Changing a minibinder against a DUF433 domain-containing protein

The target is a DUF433 domain-containing protein from Cyanophyceae.

Target sequence: MKLEDYFTFLSADDIRIRGTRVGIETILYEYIYNHQSPEAIANIYTNLSLEQIYATILYFLHNQQSVTQYMIDWLNYCQESEKQQIENPPNYVIRLRQIKAEREMITR

Starting binder sequence: MSPIEEIIEYAENLPDNPDLQEFLDYLDKKGLEIVEAEATVEELDALEERLEQIAREFSIKRNKYISNQLKEFVKLLKEIAEEREAEEAQ

This is the structural model for those sequences.
Amino acid sequence: MKLEDYFTFLSADDIRIRGTRVGIETILYEYIYNHQSPEAIANIYTNLSLEQIYATILYFLHNQQSVTQYMIDWLNYCQESEKQQIENPPNYVIRLRQIKAEREMITR
Amino acid sequence: MSPIEEIIEYAENLPDNPDLQEFLDYLDKKGLEIVEAEATVEELDALEERLEQIAREFSIKRNKYISNQLKEFVKLLKEIAEEREAEEAQ
Repeated sequence: MKLEDYFTFLSADDIRIRGTRVGIETILYEYIYNHQSPEAIANIYTNLSLEQIYATILYFLHNQQSVTQYMIDWLNYCQESEKQQIENPPNYVIRLRQIKAEREMITR
Repeated sequence: MSPIEEIIEYAENLPDNPDLQEFLDYLDKKGLEIVEAEATVEELDALEERLEQIAREFSIKRNKYISNQLKEFVKLLKEIAEEREAEEAQ
């Protein structure tokens, strides 16, 4: 069994654990940035085996330059999305905040 | 089906790359329905827990924007319900 057999490579920016919809970024975020052990990650993501988690970490260690760029690209996407939400809140946010404000005015 | 059950089913069936405007329009419609149904804090705590479980099991967590919007959606609904229930307790 090859290491690549643990994954489905949908595109250069979308690598998932085979048999799941979980992207490698989900596991690697916990490992690289939250400093979680593989065992701790398995306790969080109970639908994944420890073998799948170790294979994902091994894939990162074996392909550090490309996977690091994959993670940077994903994090930049997340940061831009969060910034857009703050600057231009969606209609549901505006409406629910208005309902809350109207309720606070009635009770005070 | 209740609007809470409807949004759970919707989230379970989200594609990996949903149309973002359709997604946001759905939250707008469903948020009003949940407020009008006067969903309790307990029901919204359960919804929050269920949506986090869905995000872990599906690629929703891969799409950070969608995951963040679902979290914000429930947070705002809980704030409204918490204020309503605090007033009723007085």

All structures and outcomes here are model predictions, and none comes from an experiment.

The starting binder is the first working design, and each round is compared with the working design of the moment. Its Glu72 forms a salt bridge with target Arg97. What is expected from changing glutamate 72 to asparagine? Binding is likely comparable, so the change is not kept. Asn72 only grazes target Gln85, Tyr92 and Val93. Binder Glu83 gains a salt bridge to target Lys100, which may offset the loss.

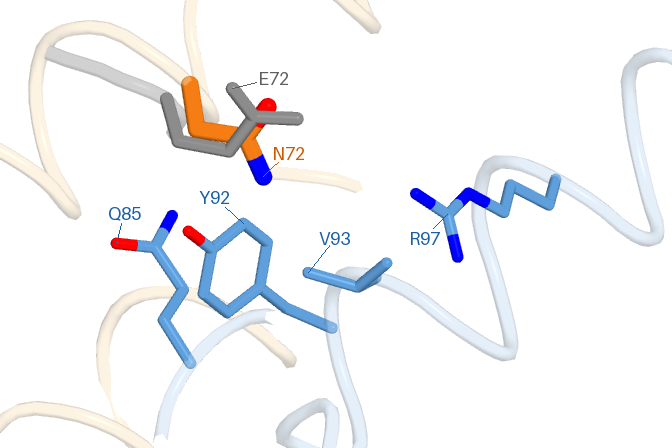
Glutamate 72 (gray, old) to asparagine (orange, new), with target Gln85, Tyr92, Val93 and Arg97 in blue. Dashes in these pictures mark polar contacts in a single prediction; the text follows the consensus of the predictions, so the two can differ.

Binder Ser59 lightly touches target Arg21, and binder Lys61 brushes target Thr26 and Trp74. Should we expect serine 59 to proline, together with lysine 61 to leucine, to boost binding? No, expect about the same, and the working design stays. Neither new residue holds a steady contact, and there was probably little to lose.

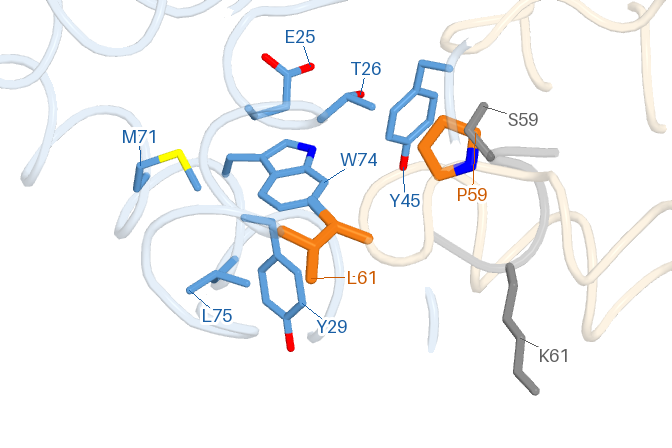
Serine 59 to proline and lysine 61 to leucine, the old binder laid onto the new pose, near target residues including Thr26, Tyr45 and Trp74.

In the same loop, Arg62 forms salt bridges with target Asp14 and Glu25 and hydrogen bonds to the backbone of target Asp13. Is arginine 62 to phenylalanine harmful or helpful? Neither, by prediction, so arginine stays. Phe62 has no lasting contact. Arg62 also sits near the target's positive Arg16, so relief from repulsion may partly repay the lost bonds.

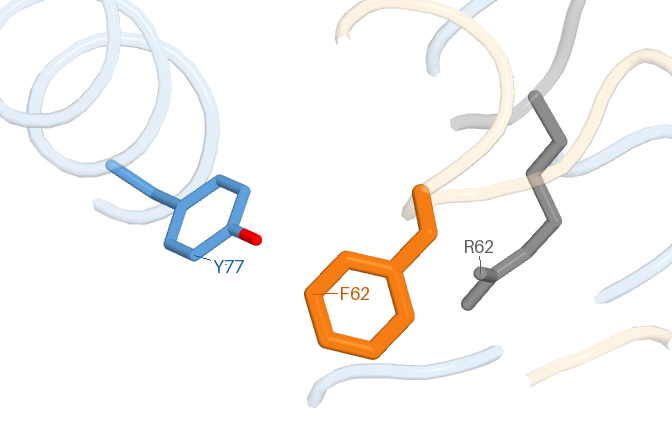
Arginine 62 to phenylalanine, the old binder laid onto the new pose, with target Tyr77.

Consider serine 59 to glutamate with glutamate 72 to alanine, where the serine skims target Arg21 and the glutamate pairs with target Arg97. Does this raise, lower or preserve binding? It lowers predicted binding, and both changes are dropped. The pose is too uncertain to supply an explanation. Each position has tolerated another substitution, and neither change can be blamed alone.

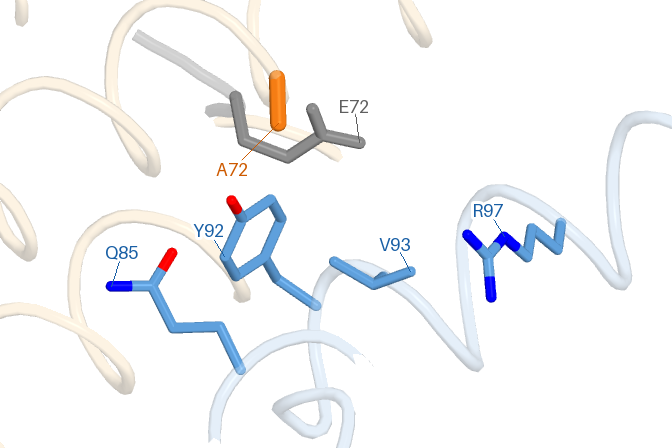
Glutamate 72 to alanine, with target Gln85, Tyr92, Val93 and Arg97.

Phe73, in the binder's fourth helix, rests against target Tyr92. Is binding better after phenylalanine 73 to tryptophan, or not? Not better; it is predicted to be about unchanged, and phenylalanine remains. Trp73 meets the same tyrosine, so the larger ring seems to add nothing useful.

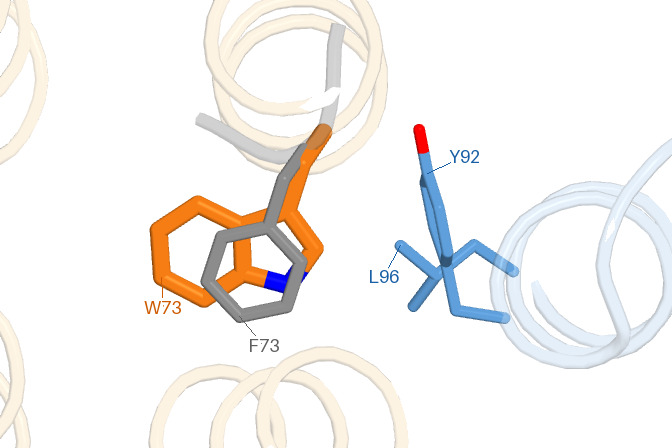
Phenylalanine 73 to tryptophan, with target Tyr92 and Leu96.

Leu27 reaches target Tyr92 from the binder's second helix. Does leucine 27 to isoleucine leave binding better or worse? Neither; modelled binding looks about equal, and leucine stays. Ile27 keeps the contact, as suits a similarly sized hydrophobic residue. The bridge from binder Glu83 to target Lys100 appears again without evident benefit.

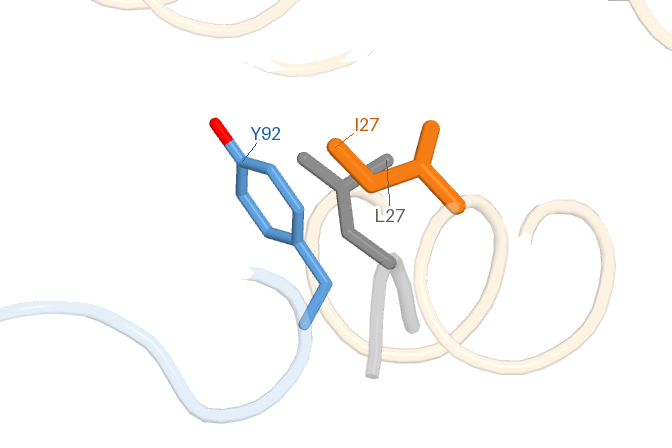
Leucine 27 to isoleucine, with target Tyr92.

Tyr65, early in the binder's fourth helix, makes only glancing contact with target Tyr77 and Ser81. What is expected from tyrosine 65 to aspartate? Predicted binding improves, and Asp65 enters the working design. It hydrogen bonds to both residues, while binder Asp16 gains a backbone hydrogen bond with target Arg16. A short carboxylate probably meets the two target hydroxyls more readily than a bulky ring can.

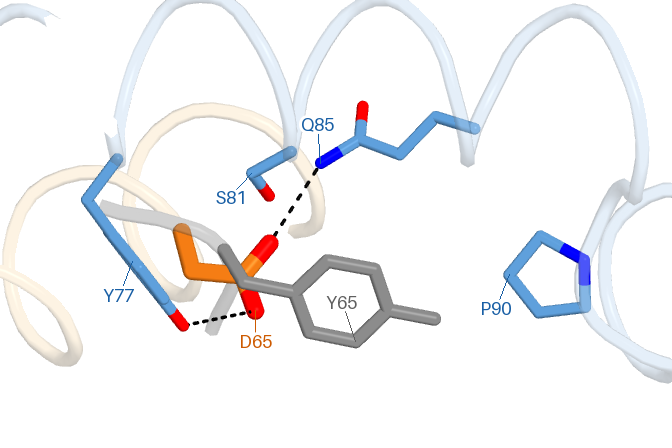
Tyrosine 65 to aspartate, with target Tyr77, Ser81, Gln85 and Pro90.

Gly31, in the binder's second helix, just reaches target Leu96, while Leu76, in the fourth, lies against target Val93 and Leu96. Should we expect a boost from glycine 31 to glutamate with leucine 76 to isoleucine? No, expect a steep decline; neither is kept. No reliable pose emerges. Glutamate may push charge into a hydrophobic patch, or isoleucine's branching may spoil the fit, but this round cannot separate them.

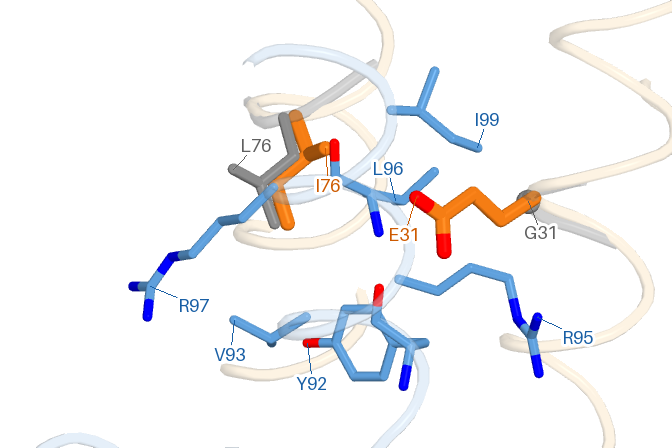
Glycine 31 to glutamate and leucine 76 to isoleucine, laid onto the earlier design's pose, near target residues including Val93 and Leu96.

Binder Leu77 also leans on target Leu96. Is leucine 77 to lysine harmful or helpful? Very harmful, according to the prediction, so leucine stays. The variant cannot be placed with confidence. A plausible cause is the cost of burying a charge against the target's leucine, though the binder's own packing could also suffer.

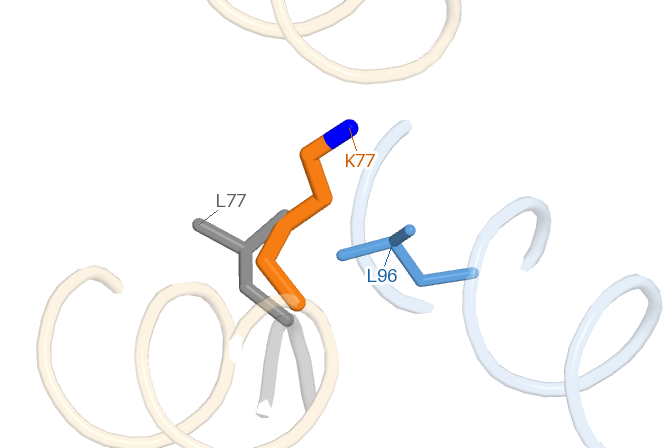
Leucine 77 to lysine, with target Leu96.

Asp28, in the binder's second helix, touches target Asn91, Tyr92 and Arg95, forming a salt bridge with the arginine. Gln69, in the fourth, lies against target Gln85 and hydrogen bonds to target Tyr92. Consider aspartate 28 to leucine with glutamine 69 to asparagine: does the pair raise, lower or preserve binding? It raises computed binding, and both are carried forward. Leu28 covers the same three residues without the bridge. Asn69 hydrogen bonds to both Gln85 and Tyr92, and binder Asp16 loses its backbone bond with target Arg16. Nonpolar packing at 28 or a neater polar fit at 69 could be responsible, but neither is tested alone.

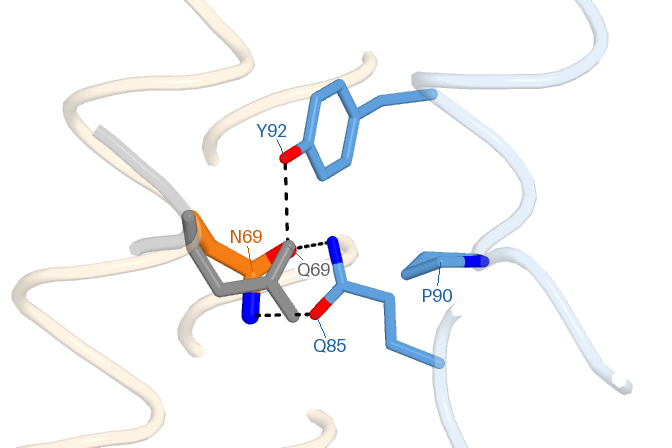
Glutamine 69 to asparagine, with target Gln85, Pro90 and Tyr92.

Binder Leu27 still sits against target Tyr92. Is binding better after leucine 27 to alanine, or not? Not better; the prediction is about unchanged, and leucine is retained. Even Ala27 reaches the tyrosine. Together with the isoleucine result, this suggests that size matters little here.

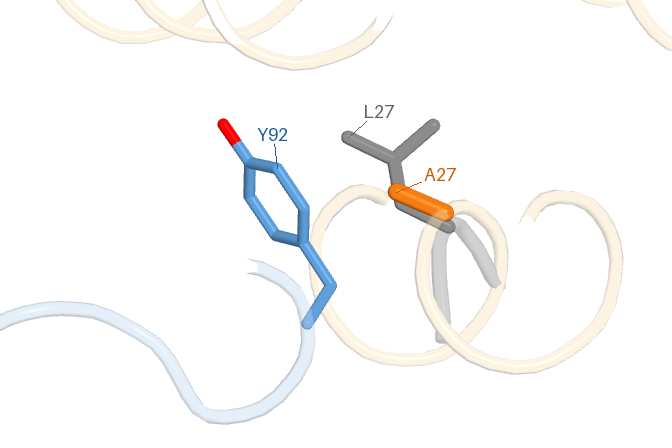
Leucine 27 to alanine, with target Tyr92.

One helical turn away, binder Leu24 contacts target Pro90 and Tyr92. Does leucine 24 to tyrosine leave binding better or worse? Neither; predicted binding looks about equal, so the working design stands. Tyr24 covers the same pair, suggesting that either side chain supplies enough surface. Among other shifts, binder Asp25 gains a hydrogen bond to target Asn91, and binder Arg62 loses a salt bridge to target Asp13.

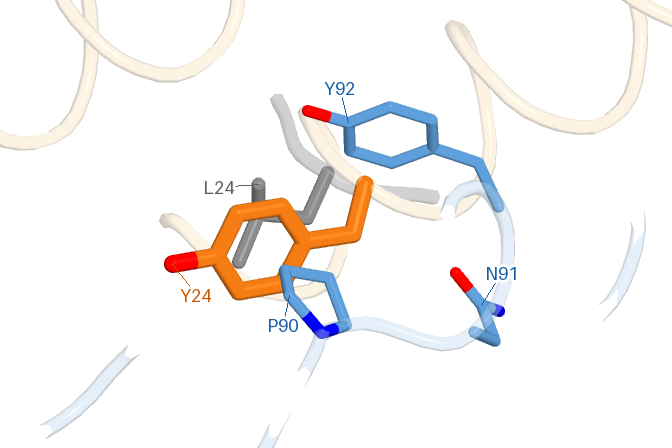
Leucine 24 to tyrosine, with target Pro90 and Tyr92.

The binder's loop residue Lys61 now rests on target Trp74. What is expected from lysine 61 to glutamate? Binding is likely comparable, and the change is set aside. Glu61 only brushes the tryptophan, while binder Lys64 comes to lie against it and several loop contacts come and go. The loop appears able to rearrange around a reversed charge.

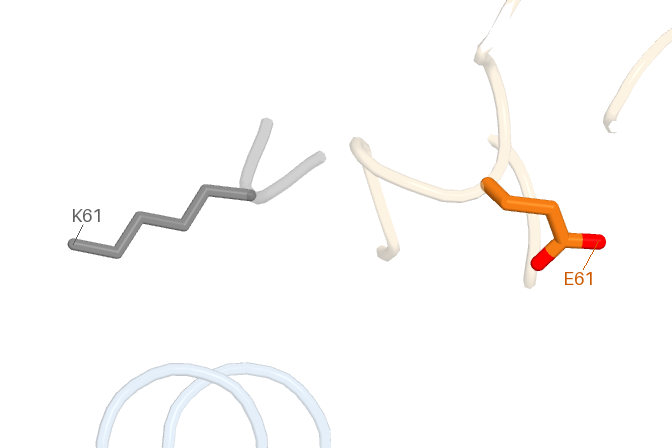
Lysine 61 to glutamate, the old binder laid onto the new pose, with no target residue near enough to draw.

Leu32, in the binder's second helix, grazes target Arg95 and Ile99. Should we expect leucine 32 to aspartate to boost binding? No, expect little difference; leucine stays. Asp32 forms a salt bridge with Arg95, and binder Phe73 reaches target Leu96, but binder Arg62 loses its bridge to target Asp14. The gains and the loss may cancel.

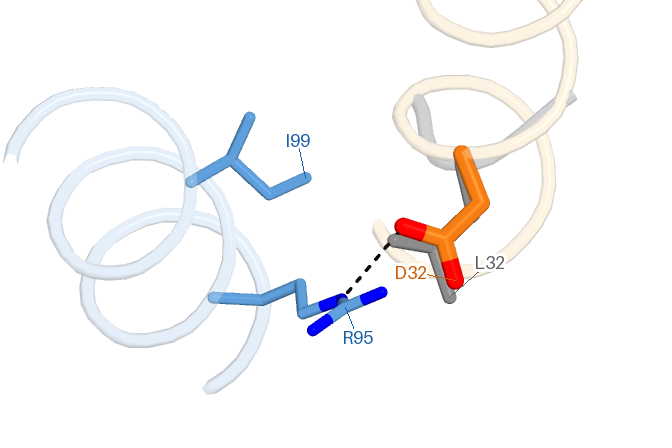
Leucine 32 to aspartate, with target Arg95 and Ile99.

Phe58, in the loop after the binder's third helix, lies against target Arg21. Is phenylalanine 58 to threonine harmful or helpful? Helpful, by prediction, and Thr58 joins the working design. It hardly touches Arg21, but binder Ser59 now hydrogen bonds to that arginine. Binder Lys64 gains contact with target Trp74 and a backbone hydrogen bond with target Tyr77, although some contacts go, including binder Asp65's bond to Tyr77. Removing the ring may let the loop settle more favorably.

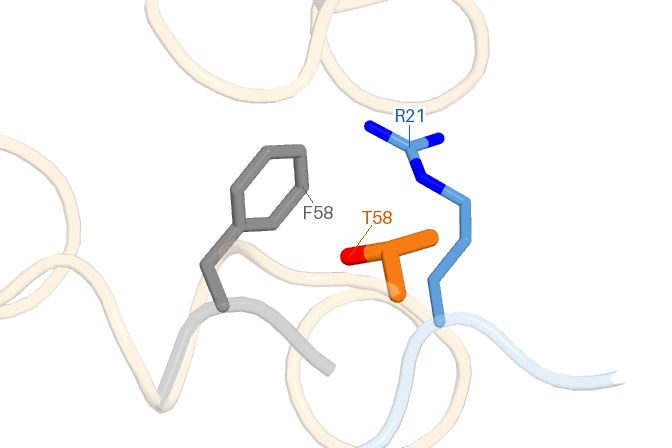
Phenylalanine 58 to threonine, the old binder laid onto the new pose, with target Arg21.

Lys64, near the start of the binder's fourth helix, touches target Trp74, Tyr77 and Cys78 and has that backbone bond with Tyr77. Consider lysine 64 to proline. Does it raise, lower or preserve binding? It raises predicted binding greatly, and proline is kept. Pro64 nestles against target Tyr77, Cys78 and Ser81 without the backbone bond. Binder Val35 also meets target Ile99, and binder Arg62 meets target Arg16. Proline is well tolerated in a helix's first turn, and its ring probably stiffens this junction while offering a compact nonpolar surface.

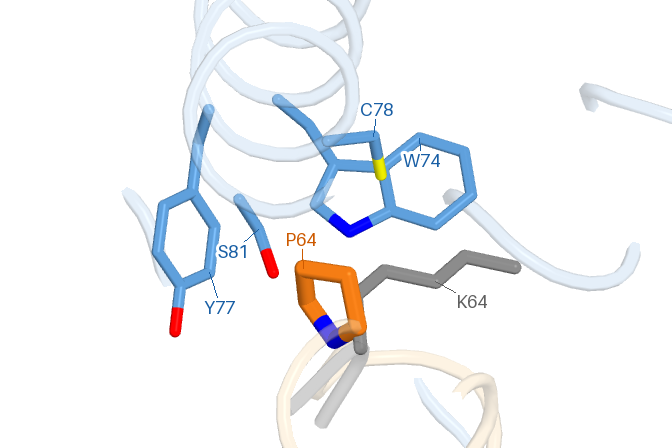
Lysine 64 to proline, with target Trp74, Tyr77, Cys78 and Ser81.

Farther along that helix, Glu79 lies against target Lys100 and forms a salt bridge with it. Is binding better after glutamate 79 to tyrosine, or not? Not better; it is computed to be about the same, and glutamate remains. Tyr79 still contacts the lysine, and binder Glu83 gains a hydrogen bond to target Thr107. These may make up for the missing charge pair.

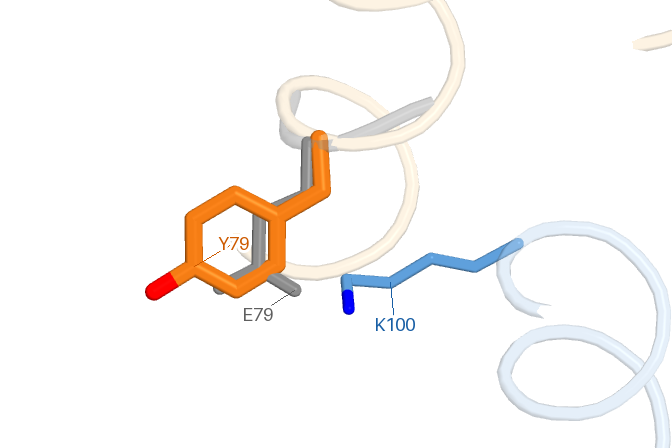
Glutamate 79 to tyrosine, with target Lys100.

The best design overall carries aspartate 28 to leucine, phenylalanine 58 to threonine, lysine 64 to proline, tyrosine 65 to aspartate and glutamine 69 to asparagine. It is predicted to bind far better than the start, with a confidently modelled interface.

Final binder sequence: MSPIEEIIEYAENLPDNPDLQEFLDYLLKKGLEIVEAEATVEELDALEERLEQIARETSIKRNPDISNNLKEFVKLLKEIAEEREAEEAQ

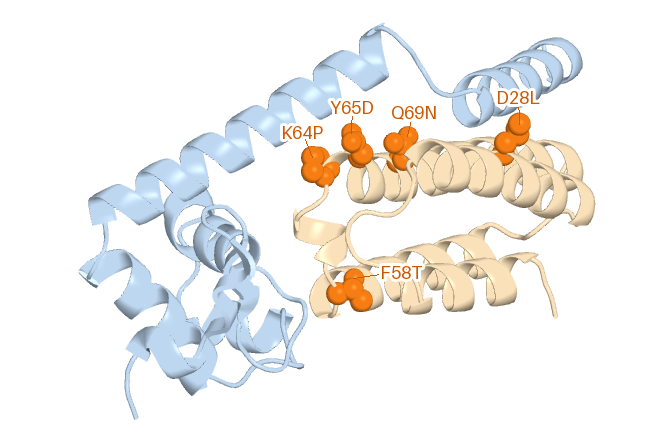
The whole final complex, with the target pale blue, the binder pale orange and side chains that differ from the start as orange spheres.

What, then, does this target want from a binder? The predictions favor a hydrophobic face along the target helix bearing Tyr92, Val93, Leu96 and Ile99. Binder positions 24, 27, 28 and 73 surround Tyr92, and 24, 27 and 73 accept nonpolar or aromatic residues of differing size. Binder Leu76, Leu77 and Ile80 cover Leu96, where tolerance seems lower. Avoid lysine at 77 and the combination of glutamate at 31 with isoleucine at 76.

Against target Tyr77 through Gln85, the predictions favor compact binder residues: proline at 64 above all, aspartate at 65 bonding to target Ser81, and asparagine at 69, tested only alongside leucine at 28. In the preceding binder loop, threonine is favored over phenylalanine at 58.

Individual salt bridges seem to count for less. Those from binder positions 62, 72 and 79 can each be lost with little predicted effect, and adding one at 32 brings no gain, although glutamate at 59 combined with alanine at 72 is disfavored.